# Nanobody designs against a Pseudomonadota peroxidase

The target is a peroxidase from Pseudomonadota, possibly a single domain of it: MRGLKLSQLAGTWSRDQNFIAFLNATVSTGFGLGPDQRDPADHIRSTCRVASRRDLDTDPQAAITFDVAIRKPYMRWAEQCRNNPN

The starting nanobody, numbered sequentially like the target, is: QVQLVESGGGSVQPGGSLRLSCVVSGYIDSVEFIGWFRQVPGKGLEWVSGIFLSDGDTYYADSVKGRFTISQDNAKNTVYLQMNSLKPEDTAMYYCAAYTYDPLTGNVTTYWGKGTQVTVSS

Predicted complex (target, then binder):
């Protein structure tokens, strides 16, 4: 829709330590990049009900779901962390 | 549970204007996003426009950009779609949809209105 494609953003965030911390704090523990950890990319796909993150770029309902369930909550959490550091 | 009621549809000549309304009720605090979709019989749903209620960010499909404007009136729990410079290809059943977010589960639930018909013809 605008700027970076959502598929690229989802891919970048799936490997990002701040995003992984967000998932561990808000969804459940165990997210990470190791073989026995929960894959952040799988979580994004299941939440948005897509088979591939590329579908975020072509399916408007999936794109809306990504913004509602992933992007906006993450941005709120990240802002709260800046305002209330550990 | 969230309920949505569309209104404001009707018949208009090309170049005309209509304003659609979407009245939202029920657990409205859980609603994050309101979108307008349209459907021509025998075709899939096409997304038209949407608004995030918390910050007022608005979004438009390329086919309606510059002609349609989405807005909200928080006092009336209503989202509007102002449709100007209407074309025959805008003829469709128009639906509003509410996207709710449950922070405990991370789930999004979508609620749909029943639709309002817009017909643009000479």
């Amino acid at each position: 829709m605008r700027g970076l494609k959502l598929s690229q953003l989802a891919g970048t965030w799936s490997r990002d330590q701040n995003f992984i911390a967000f998932l561990n704090a808000t969804v459940s523990t165990g997210f990470g990049l190791g073989p026995d950890q929960r894959d952040p990319a799988d979580h994004i796909r299941s939440t948005c009900r897509v088979a591939s993150r590329r579908d975020l770029d072509t399916d408007p309902q999936a794109a809306i779901t990504f913004d509602v369930a992933i992007r906006k909550p993450y941005m709120r959490w990240a802002e709260q962390c800046r305002n209330n550091p550990n | 549970q969230v309920q949505l009621v569309e209104s404001g549809g009707g018949s208009v000549q090309p170049g005309g204007s209509l304003r659609l309304s979407c009245v939202v009720s029920g657990y409205i605090d859980s609603v994050e996003f309101i979108g307008w979709f349209r459907q021509v019989p025998g075709k899939g749903l096409e997304w038209v426009s949407g608004i995030f209620l918390s910050d007022g960010d608005t979004y438009y499909a390329d086919s309606v950009k510059g002609r349609f404007t989405i807005s909200q009136d928080n006092a009336k729990n209503t989202v509007y779609l102002q449709m100007n410079s209407l074309k025959p290809e805008d003829t469709a059943m128009y639906y509003c949809a509410a996207y709710t977010y449950d922070p405990l589960t991370g789930n999004v639930t979508t609620y749909w209105g029943k639709g309002t018909q817009v017909t643009v013809s000479s």

All structures and binding effects here are computational predictions, with no experimental measurements behind them.

## Isoleucine in place of Phe33 and Asp57, proline in place of Tyr99

In the binder, Phe33 (CDR1) and Tyr99 (CDR3) pack against target Ile64, while Asp57 (CDR2) forms a salt bridge with target Lys72. The replacements are predicted to destabilize the complex severely. No reliable pose emerges, plausibly because aromatic cover and a charge pair disappear together.

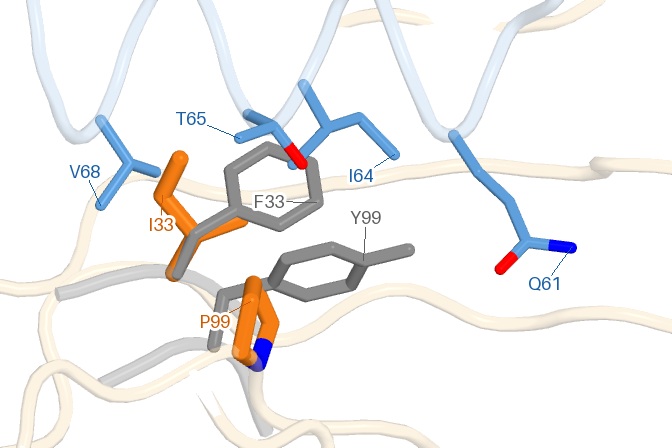
Isoleucines and prolines aside from those at binder positions 33 and 99 are not the focus of this overlay of Ile33 and Pro99 on the earlier pose, with old side chains gray, new ones orange, and target Gln61, Ile64, Thr65 and Val68 blue. Only one of the repeated predictions is pictured each time, with dashes for its possible hydrogen bonds; the text follows the consensus of the predictions, so the two can differ.

## Tyrosine in place of Phe52, aspartate in place of Ser54, phenylalanine in place of Val108

Binder Phe52 (CDR2) lies against target Asp67, Val68 and Lys72, and Ser54 grazes target Arg76. Val108 (CDR3) rests on the target's helical Thr65, Val68 and Ala69. This design is expected to be a much weaker binder than the start. Its placement is uncertain, but a ring may be too large for the space valine fills.

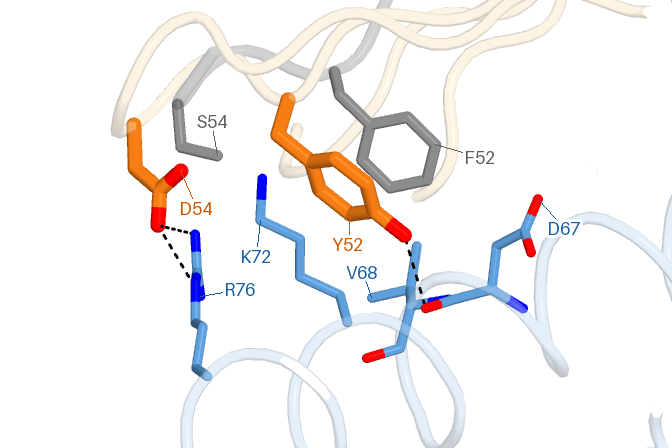
Binder Tyr52 and Asp54 near target Asp67, Val68, Lys72 and Arg76.

## Valine in place of Glu32, alanine in place of Tyr99, leucine in place of Val108

Binder Glu32 (CDR1) touches target Val68 and pairs with Arg76. Tyr99 covers target Ile64, and Val108 meets Thr65, Val68 and Ala69. Predicted binding diminishes sharply, leaving no dependable pose. Alanine probably leaves a gap where the ring was, though the other replacements may contribute.

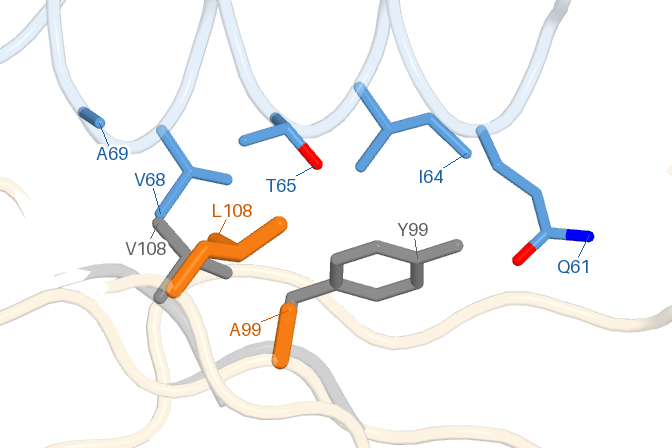
Binder Leu108 and Ala99, overlaid on the earlier pose, near target Ile64, Thr65, Val68 and Ala69.

## Tyrosine in place of Asp29 and Phe33, leucine in place of Tyr101

Binder Asp29 (CDR1) has no steady target contact, Phe33 sits on target Ile64, and Tyr101 (CDR3) spans target Val68, Ala69 and Pro73. The combination is predicted to stabilize the complex and becomes the best design so far.

Tyr29 makes no lasting contact, Tyr33 keeps target Ile64, and Leu101 packs only on Ala69. Binder Glu32 loses its salt bridge to target Arg76. These contacts do not explain the gain, and no single replacement can take credit.

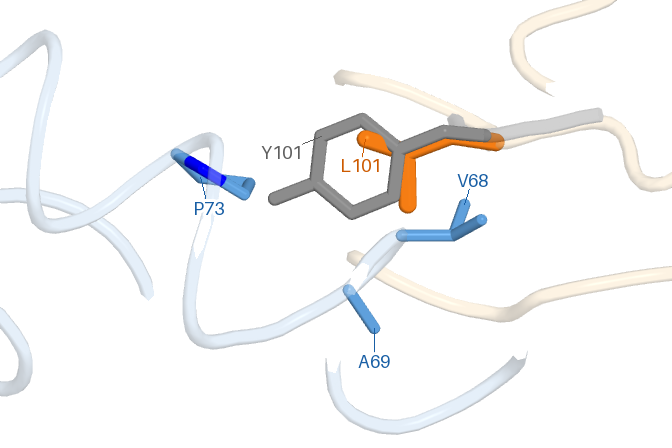
Leucine in place of binder Tyr101, near target Val68, Ala69 and Pro73.

## Aspartate in place of Ser54, threonine in place of Asp55, methionine in place of Val108

Binder Ser54 skims target Arg76, and Asp55 pairs with Lys72. Besides its helix packing, Val108 now has a backbone hydrogen bond to target Arg49, in a loop. Against the best design so far, a far weaker binder is expected. The pose is unresolved; losing a charge partner for the lysine and lengthening residue 108 could both hurt.

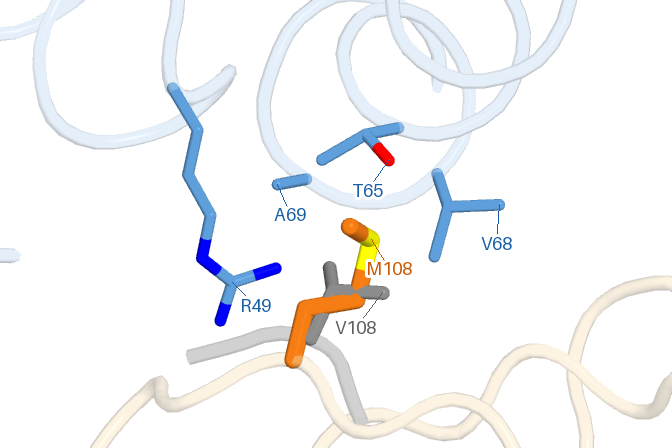
Binder Met108, overlaid on the earlier pose, near target Arg49, Thr65, Val68 and Ala69.

## Histidine in place of Tyr99, isoleucine in place of Leu101, serine in place of Gly106

In CDR3, Tyr99 contacts target Ile64, Leu101 contacts Ala69, and Gly106 brushes Thr47 and Ala69. The complex is predicted to be strongly destabilized, with no settled arrangement. Polar histidine may suit Ile64 poorly, and the other replacements could alter the loop's shape.

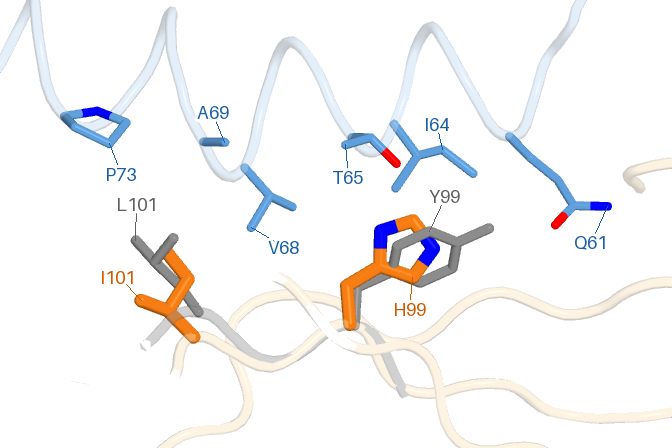
Binder His99 and Ile101, overlaid on the earlier pose, near target Ile64, Val68, Ala69 and Pro73.

## Valine in place of Phe52, threonine in place of Asp57, phenylalanine in place of Tyr99

Binder Phe52 covers target Asp67, Val68 and Lys72, Asp57 pairs with that lysine, and Tyr99 meets Ile64. Together the replacements are predicted to diminish binding greatly. No trustworthy pose results, perhaps because CDR2 gives up both a ring and a charge around Lys72.

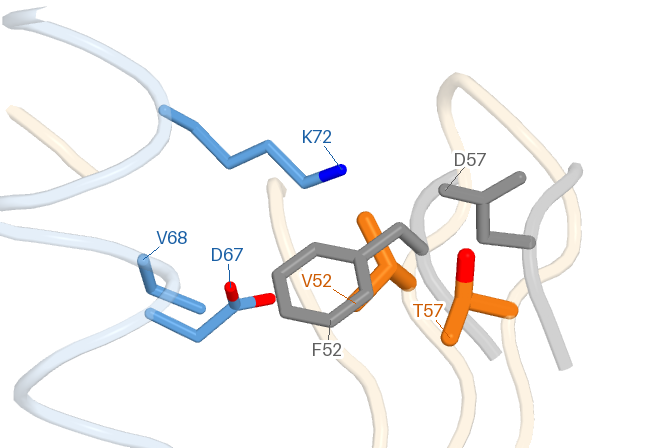
Binder Val52 and Thr57 near target Asp67, Val68 and Lys72.

## Threonine in place of Ile28 and Leu53, isoleucine in place of Asn107

These binder residues, in CDR1, CDR2 and CDR3 respectively, have no steady target contact. Predicted binding is essentially unchanged, and the replacements are not kept. Only Ile107 reaches the target, grazing Arg49, so these positions probably contribute little directly.

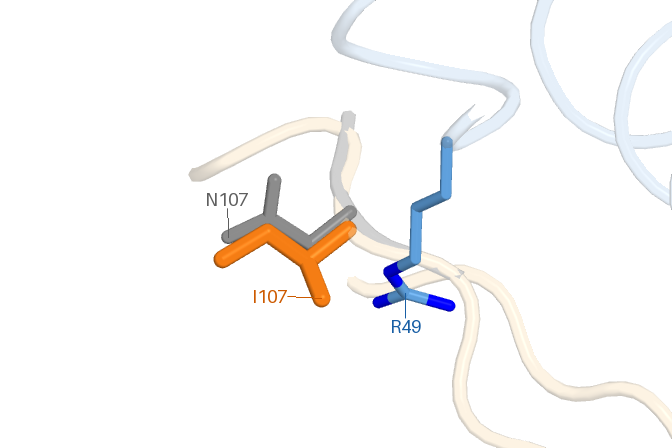
Isoleucine in place of binder Asn107, near target Arg49.

## Methionine in place of Glu32, valine in place of Tyr33, tyrosine in place of Asp55

Binder Glu32 rests on target Val68, Tyr33 on Ile64, and Asp55 pairs with Lys72. The result is expected to be a much weaker binder and cannot be placed reliably. Valine may fall short of Ile64, and tyrosine cannot supply aspartate's charge.

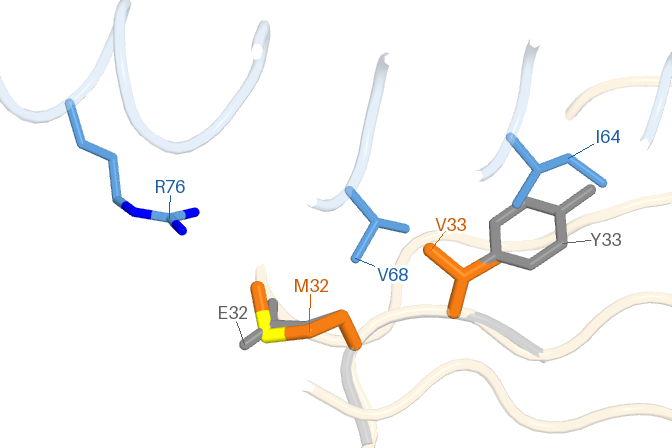
Binder Met32 and Val33, overlaid on the earlier pose, near target Ile64, Val68 and Arg76.

## Glycine in place of Asp57, histidine in place of Tyr99, arginine in place of Leu101

Binder Asp57 pairs with target Lys72, while Tyr99 and Leu101 cover Ile64 and Ala69. A large destabilization is predicted, without a clear pose. Removing an acid and adding arginine likely suits a helix bearing Lys72 and Arg76 poorly.

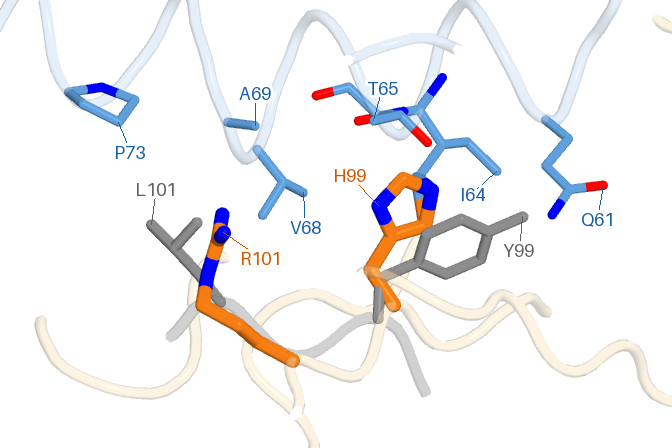
Binder His99 and Arg101 near target Ile64, Val68, Ala69 and Pro73.

## Phenylalanine in place of Tyr99, isoleucine in place of Asn107, asparagine in place of Thr109

Binder Tyr99 packs on target Ile64, while Asn107 and Thr109, also in CDR3, lack steady contacts. These replacements are predicted to boost binding, and all are carried forward in the best design so far.

Phe99 reaches target Gln61 as well as Ile64, and Ile107 and Asn109 lightly touch Arg49. The ring may seat better without its hydroxyl, although its contribution is not isolated.

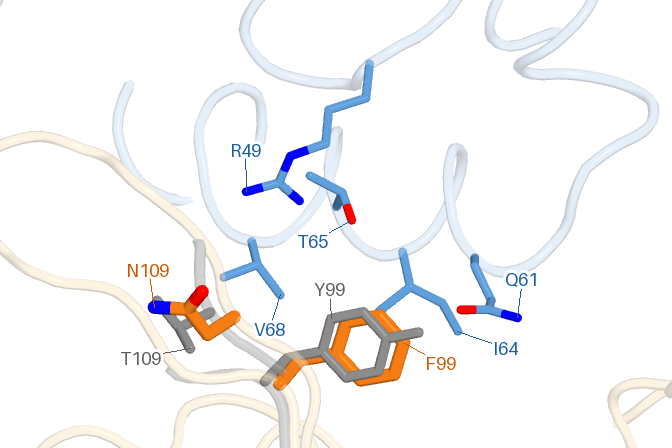
Binder Phe99 and Asn109 near target Arg49, Gln61 and Ile64.

## Tyrosine in place of Phe99, asparagine in place of Gly106, glutamine in place of Thr110

Binder Phe99 lies on target Gln61 and Ile64, Gly106 skims Thr47 and Ala69, and Thr110 has no steady contact. Predicted stability stays about level, so the best design so far stands.

Tyr99 and the binder's framework Trp112 both lose target Gln61, but Gln110 hydrogen-bonds to it, and Asn106 additionally brushes target Thr26 and Val27. Gains and losses may cancel.

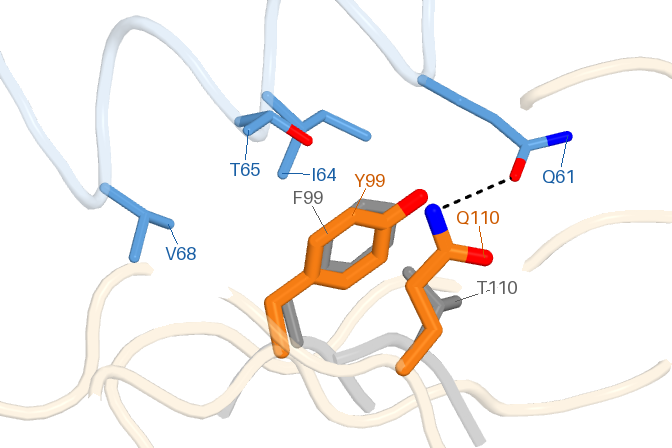
Binder Tyr99 and Gln110 near target Gln61 and Ile64.

## Methionine in place of Tyr33, tyrosine in place of Asp57, tryptophan in place of Asn109

Binder Tyr33 contacts target Ile64, Asp57 pairs with Lys72, and Asn109 grazes Arg49. Binding is predicted to diminish steeply, and the pose is uncertain. The lost ring and salt bridge are plausible causes, as is tryptophan's bulk.

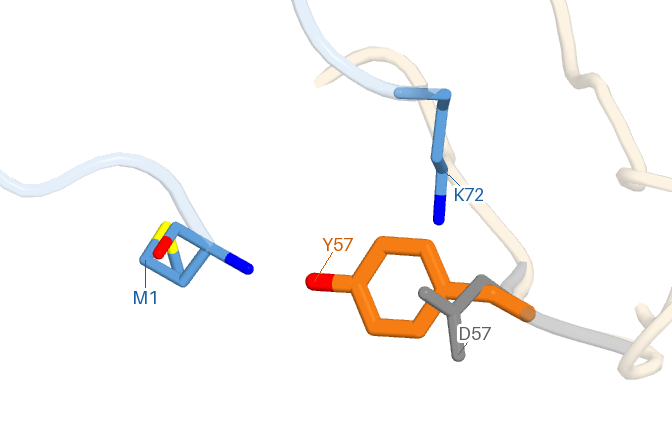
Binder Tyr57, overlaid on the earlier pose, near target Met1 and Lys72.

## Leucine in place of Phe52 and Phe99, isoleucine in place of Leu101

Binder Phe52 covers target Asp67, Val68 and Lys72, Phe99 covers Gln61 and Ile64, and Leu101 touches Ala69. A far weaker binder is expected, with no reliable placement. All the new side chains are hydrophobic, which suggests that size and shape matter too.

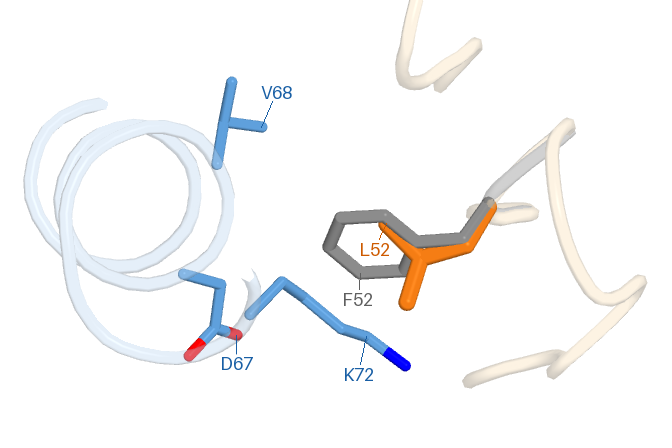
Binder Leu52, overlaid on the earlier pose, near target Asp67, Val68 and Lys72.

## Asparagine in place of Asp57, valine in place of Leu101, threonine in place of Val108

Binder Asp57 pairs with target Lys72, Leu101 meets Ala69, and Val108 sits on Thr65, Val68 and Ala69. The replacements are predicted to destabilize the complex heavily, and no firm pose appears. Asparagine and threonine roughly preserve shape, so lost charge or added polarity may be responsible, as may the shorter residue 101.

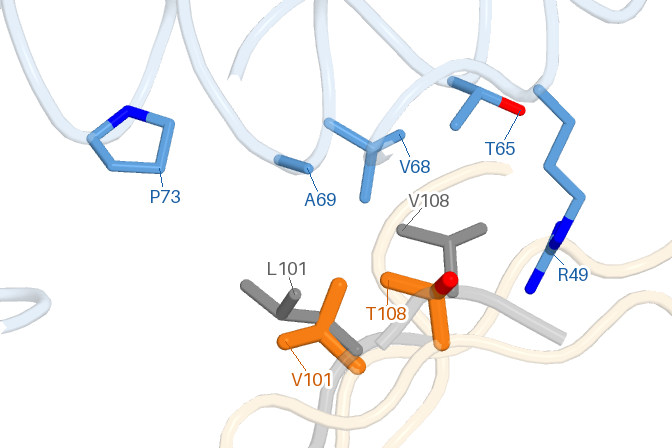
Binder Thr108 and Val101, overlaid on the earlier pose, near target Arg49, Thr65, Val68 and Ala69.

## Tyrosine in place of Phe52 and Leu101, methionine in place of Phe99

Binder Phe52 touches target Asp67, Val68 and Lys72, Phe99 touches Gln61 and Ile64, and Leu101 touches Ala69. This design is predicted to diminish binding greatly.

Tyr52 loses target Asp67, and Met99 and Trp112 lose Gln61. Tyr101 gains target Val68 while Val108 loses it. Packing appears to loosen along the helix.

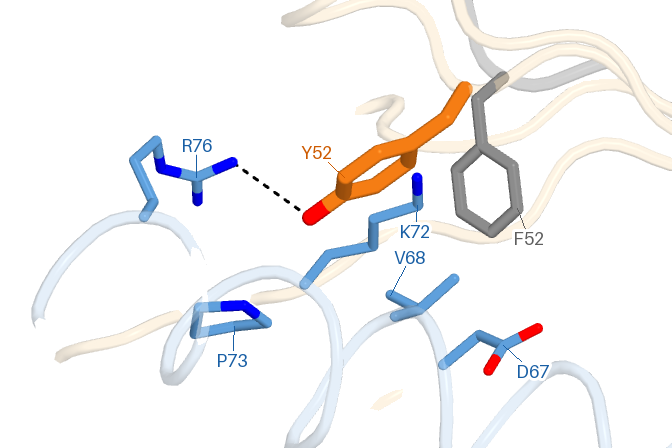
Binder Tyr52 near target Asp67, Val68 and Lys72.

## Alanine in place of Phe52, asparagine in place of Ser54, aspartate in place of Asn109

Binder Phe52 lies across target Asp67, Val68 and Lys72, while Ser54 and Asn109 graze Arg76 and Arg49. The complex is predicted to be much less stable. Ala52 only brushes target Lys72, and Asn54 and Asp109 make no steady contact. The missing ring is the likeliest cause, since it provided most of the lost packing.

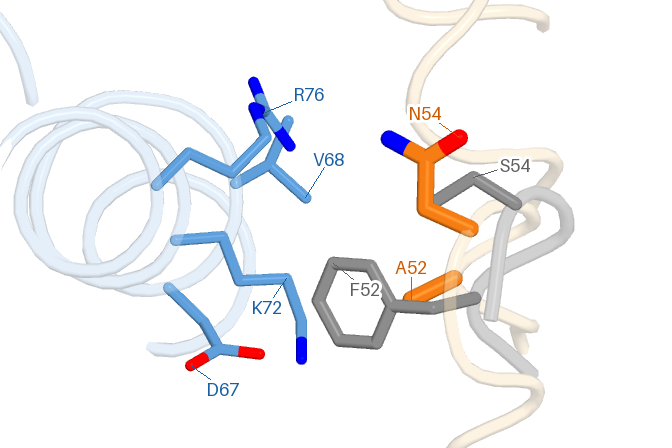
Binder Ala52 and Asn54 near target Asp67, Val68, Lys72 and Arg76.

## Aspartate in place of Tyr33, glycine in place of Phe52, proline in place of Ile107

Binder Tyr33 covers target Ile64, Phe52 covers Asp67, Val68 and Lys72, and Ile107 skims Arg49. The expectation is a much weaker binder, without a dependable pose. Removing both rings and putting a charge beside Ile64 probably undermines the hydrophobic interface.

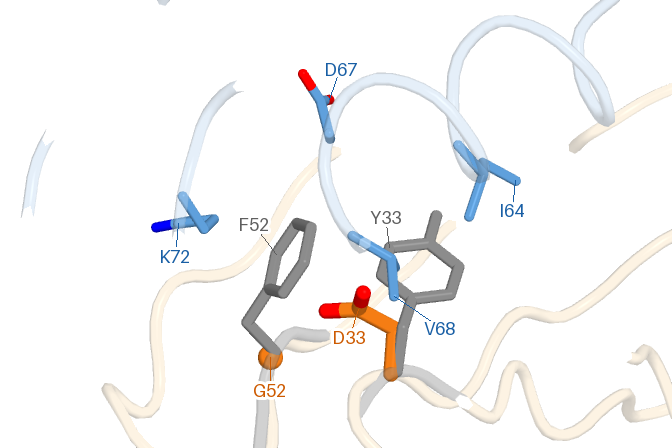
Binder Asp33 and Gly52, overlaid on the earlier pose, near target Ile64, Asp67, Val68 and Lys72.

## Tyrosine in place of Leu101, proline in place of Ile107 and Val108

Binder Leu101 meets target Ala69, and Ile107 brushes Arg49. Val108 packs on the target helix and hydrogen-bonds to Arg49 through its backbone. Predicted binding falls drastically, and the pose is unresolved. Consecutive prolines restrict the backbone and may distort CDR3.

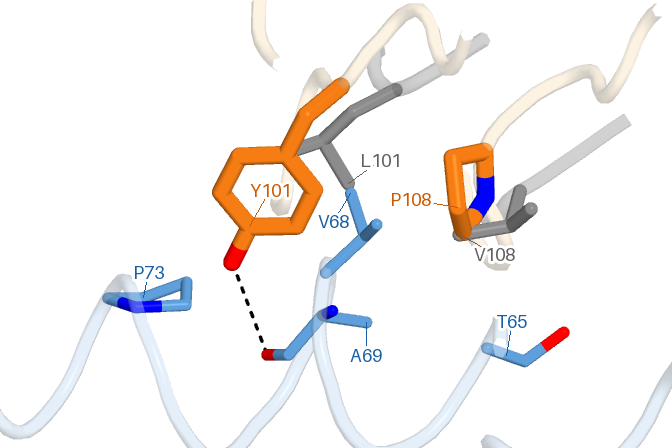
Binder Pro108 and Tyr101 near target Thr65, Val68, Ala69 and Pro73.

## The overall best design

The best design carries Tyr29, Tyr33, Phe99, Leu101, Ile107 and Asn109. It has a confidently modelled interface and is expected to be a much stronger binder than the start.

Its sequence is: QVQLVESGGGSVQPGGSLRLSCVVSGYIYSVEYIGWFRQVPGKGLEWVSGIFLSDGDTYYADSVKGRFTISQDNAKNTVYLQMNSLKPEDTAMYYCAAFTLDPLTGIVNTYWGKGTQVTVSS

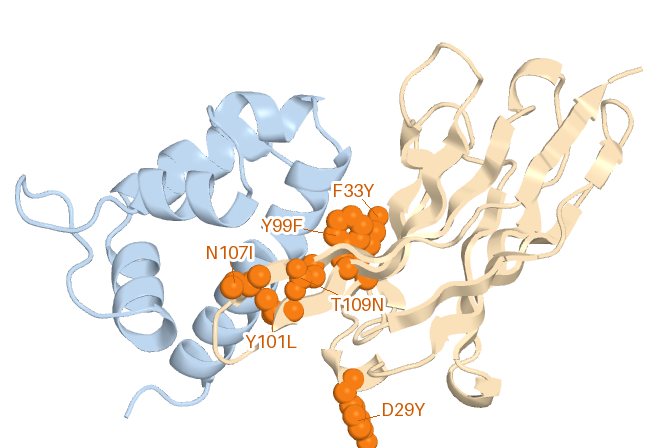
The final complex, with the target pale blue, the binder pale orange and side chains that differ from the start as orange spheres.

## What this target wants from a binder

The predictions favor close packing along the target's helical surface from Pro60 to Lys72. Binder positions 33 and 99 suit phenylalanine or tyrosine over target Ile64. Phe52 covers target Asp67, Val68 and Lys72, Leu101 meets Ala69, and compact Val108 fits against Thr65, Val68 and Ala69. From the binder's framework, Trp47 rests on target Pro60, and Phe37 and Trp112 on Gln61.

The favored polar contacts are binder Asp55 and Asp57 paired with target Lys72, Tyr59 hydrogen-bonded to Arg71, and the Val108 backbone bonded to Arg49. A salt bridge to target Arg76 appears dispensable.

The predictions argue against shrinking the rings at binder positions 33 and 99, removing either aspartate, or replacing Phe52 or Val108, even conservatively. Every such design fares far worse, though always with other replacements alongside, so these preferences remain inferences.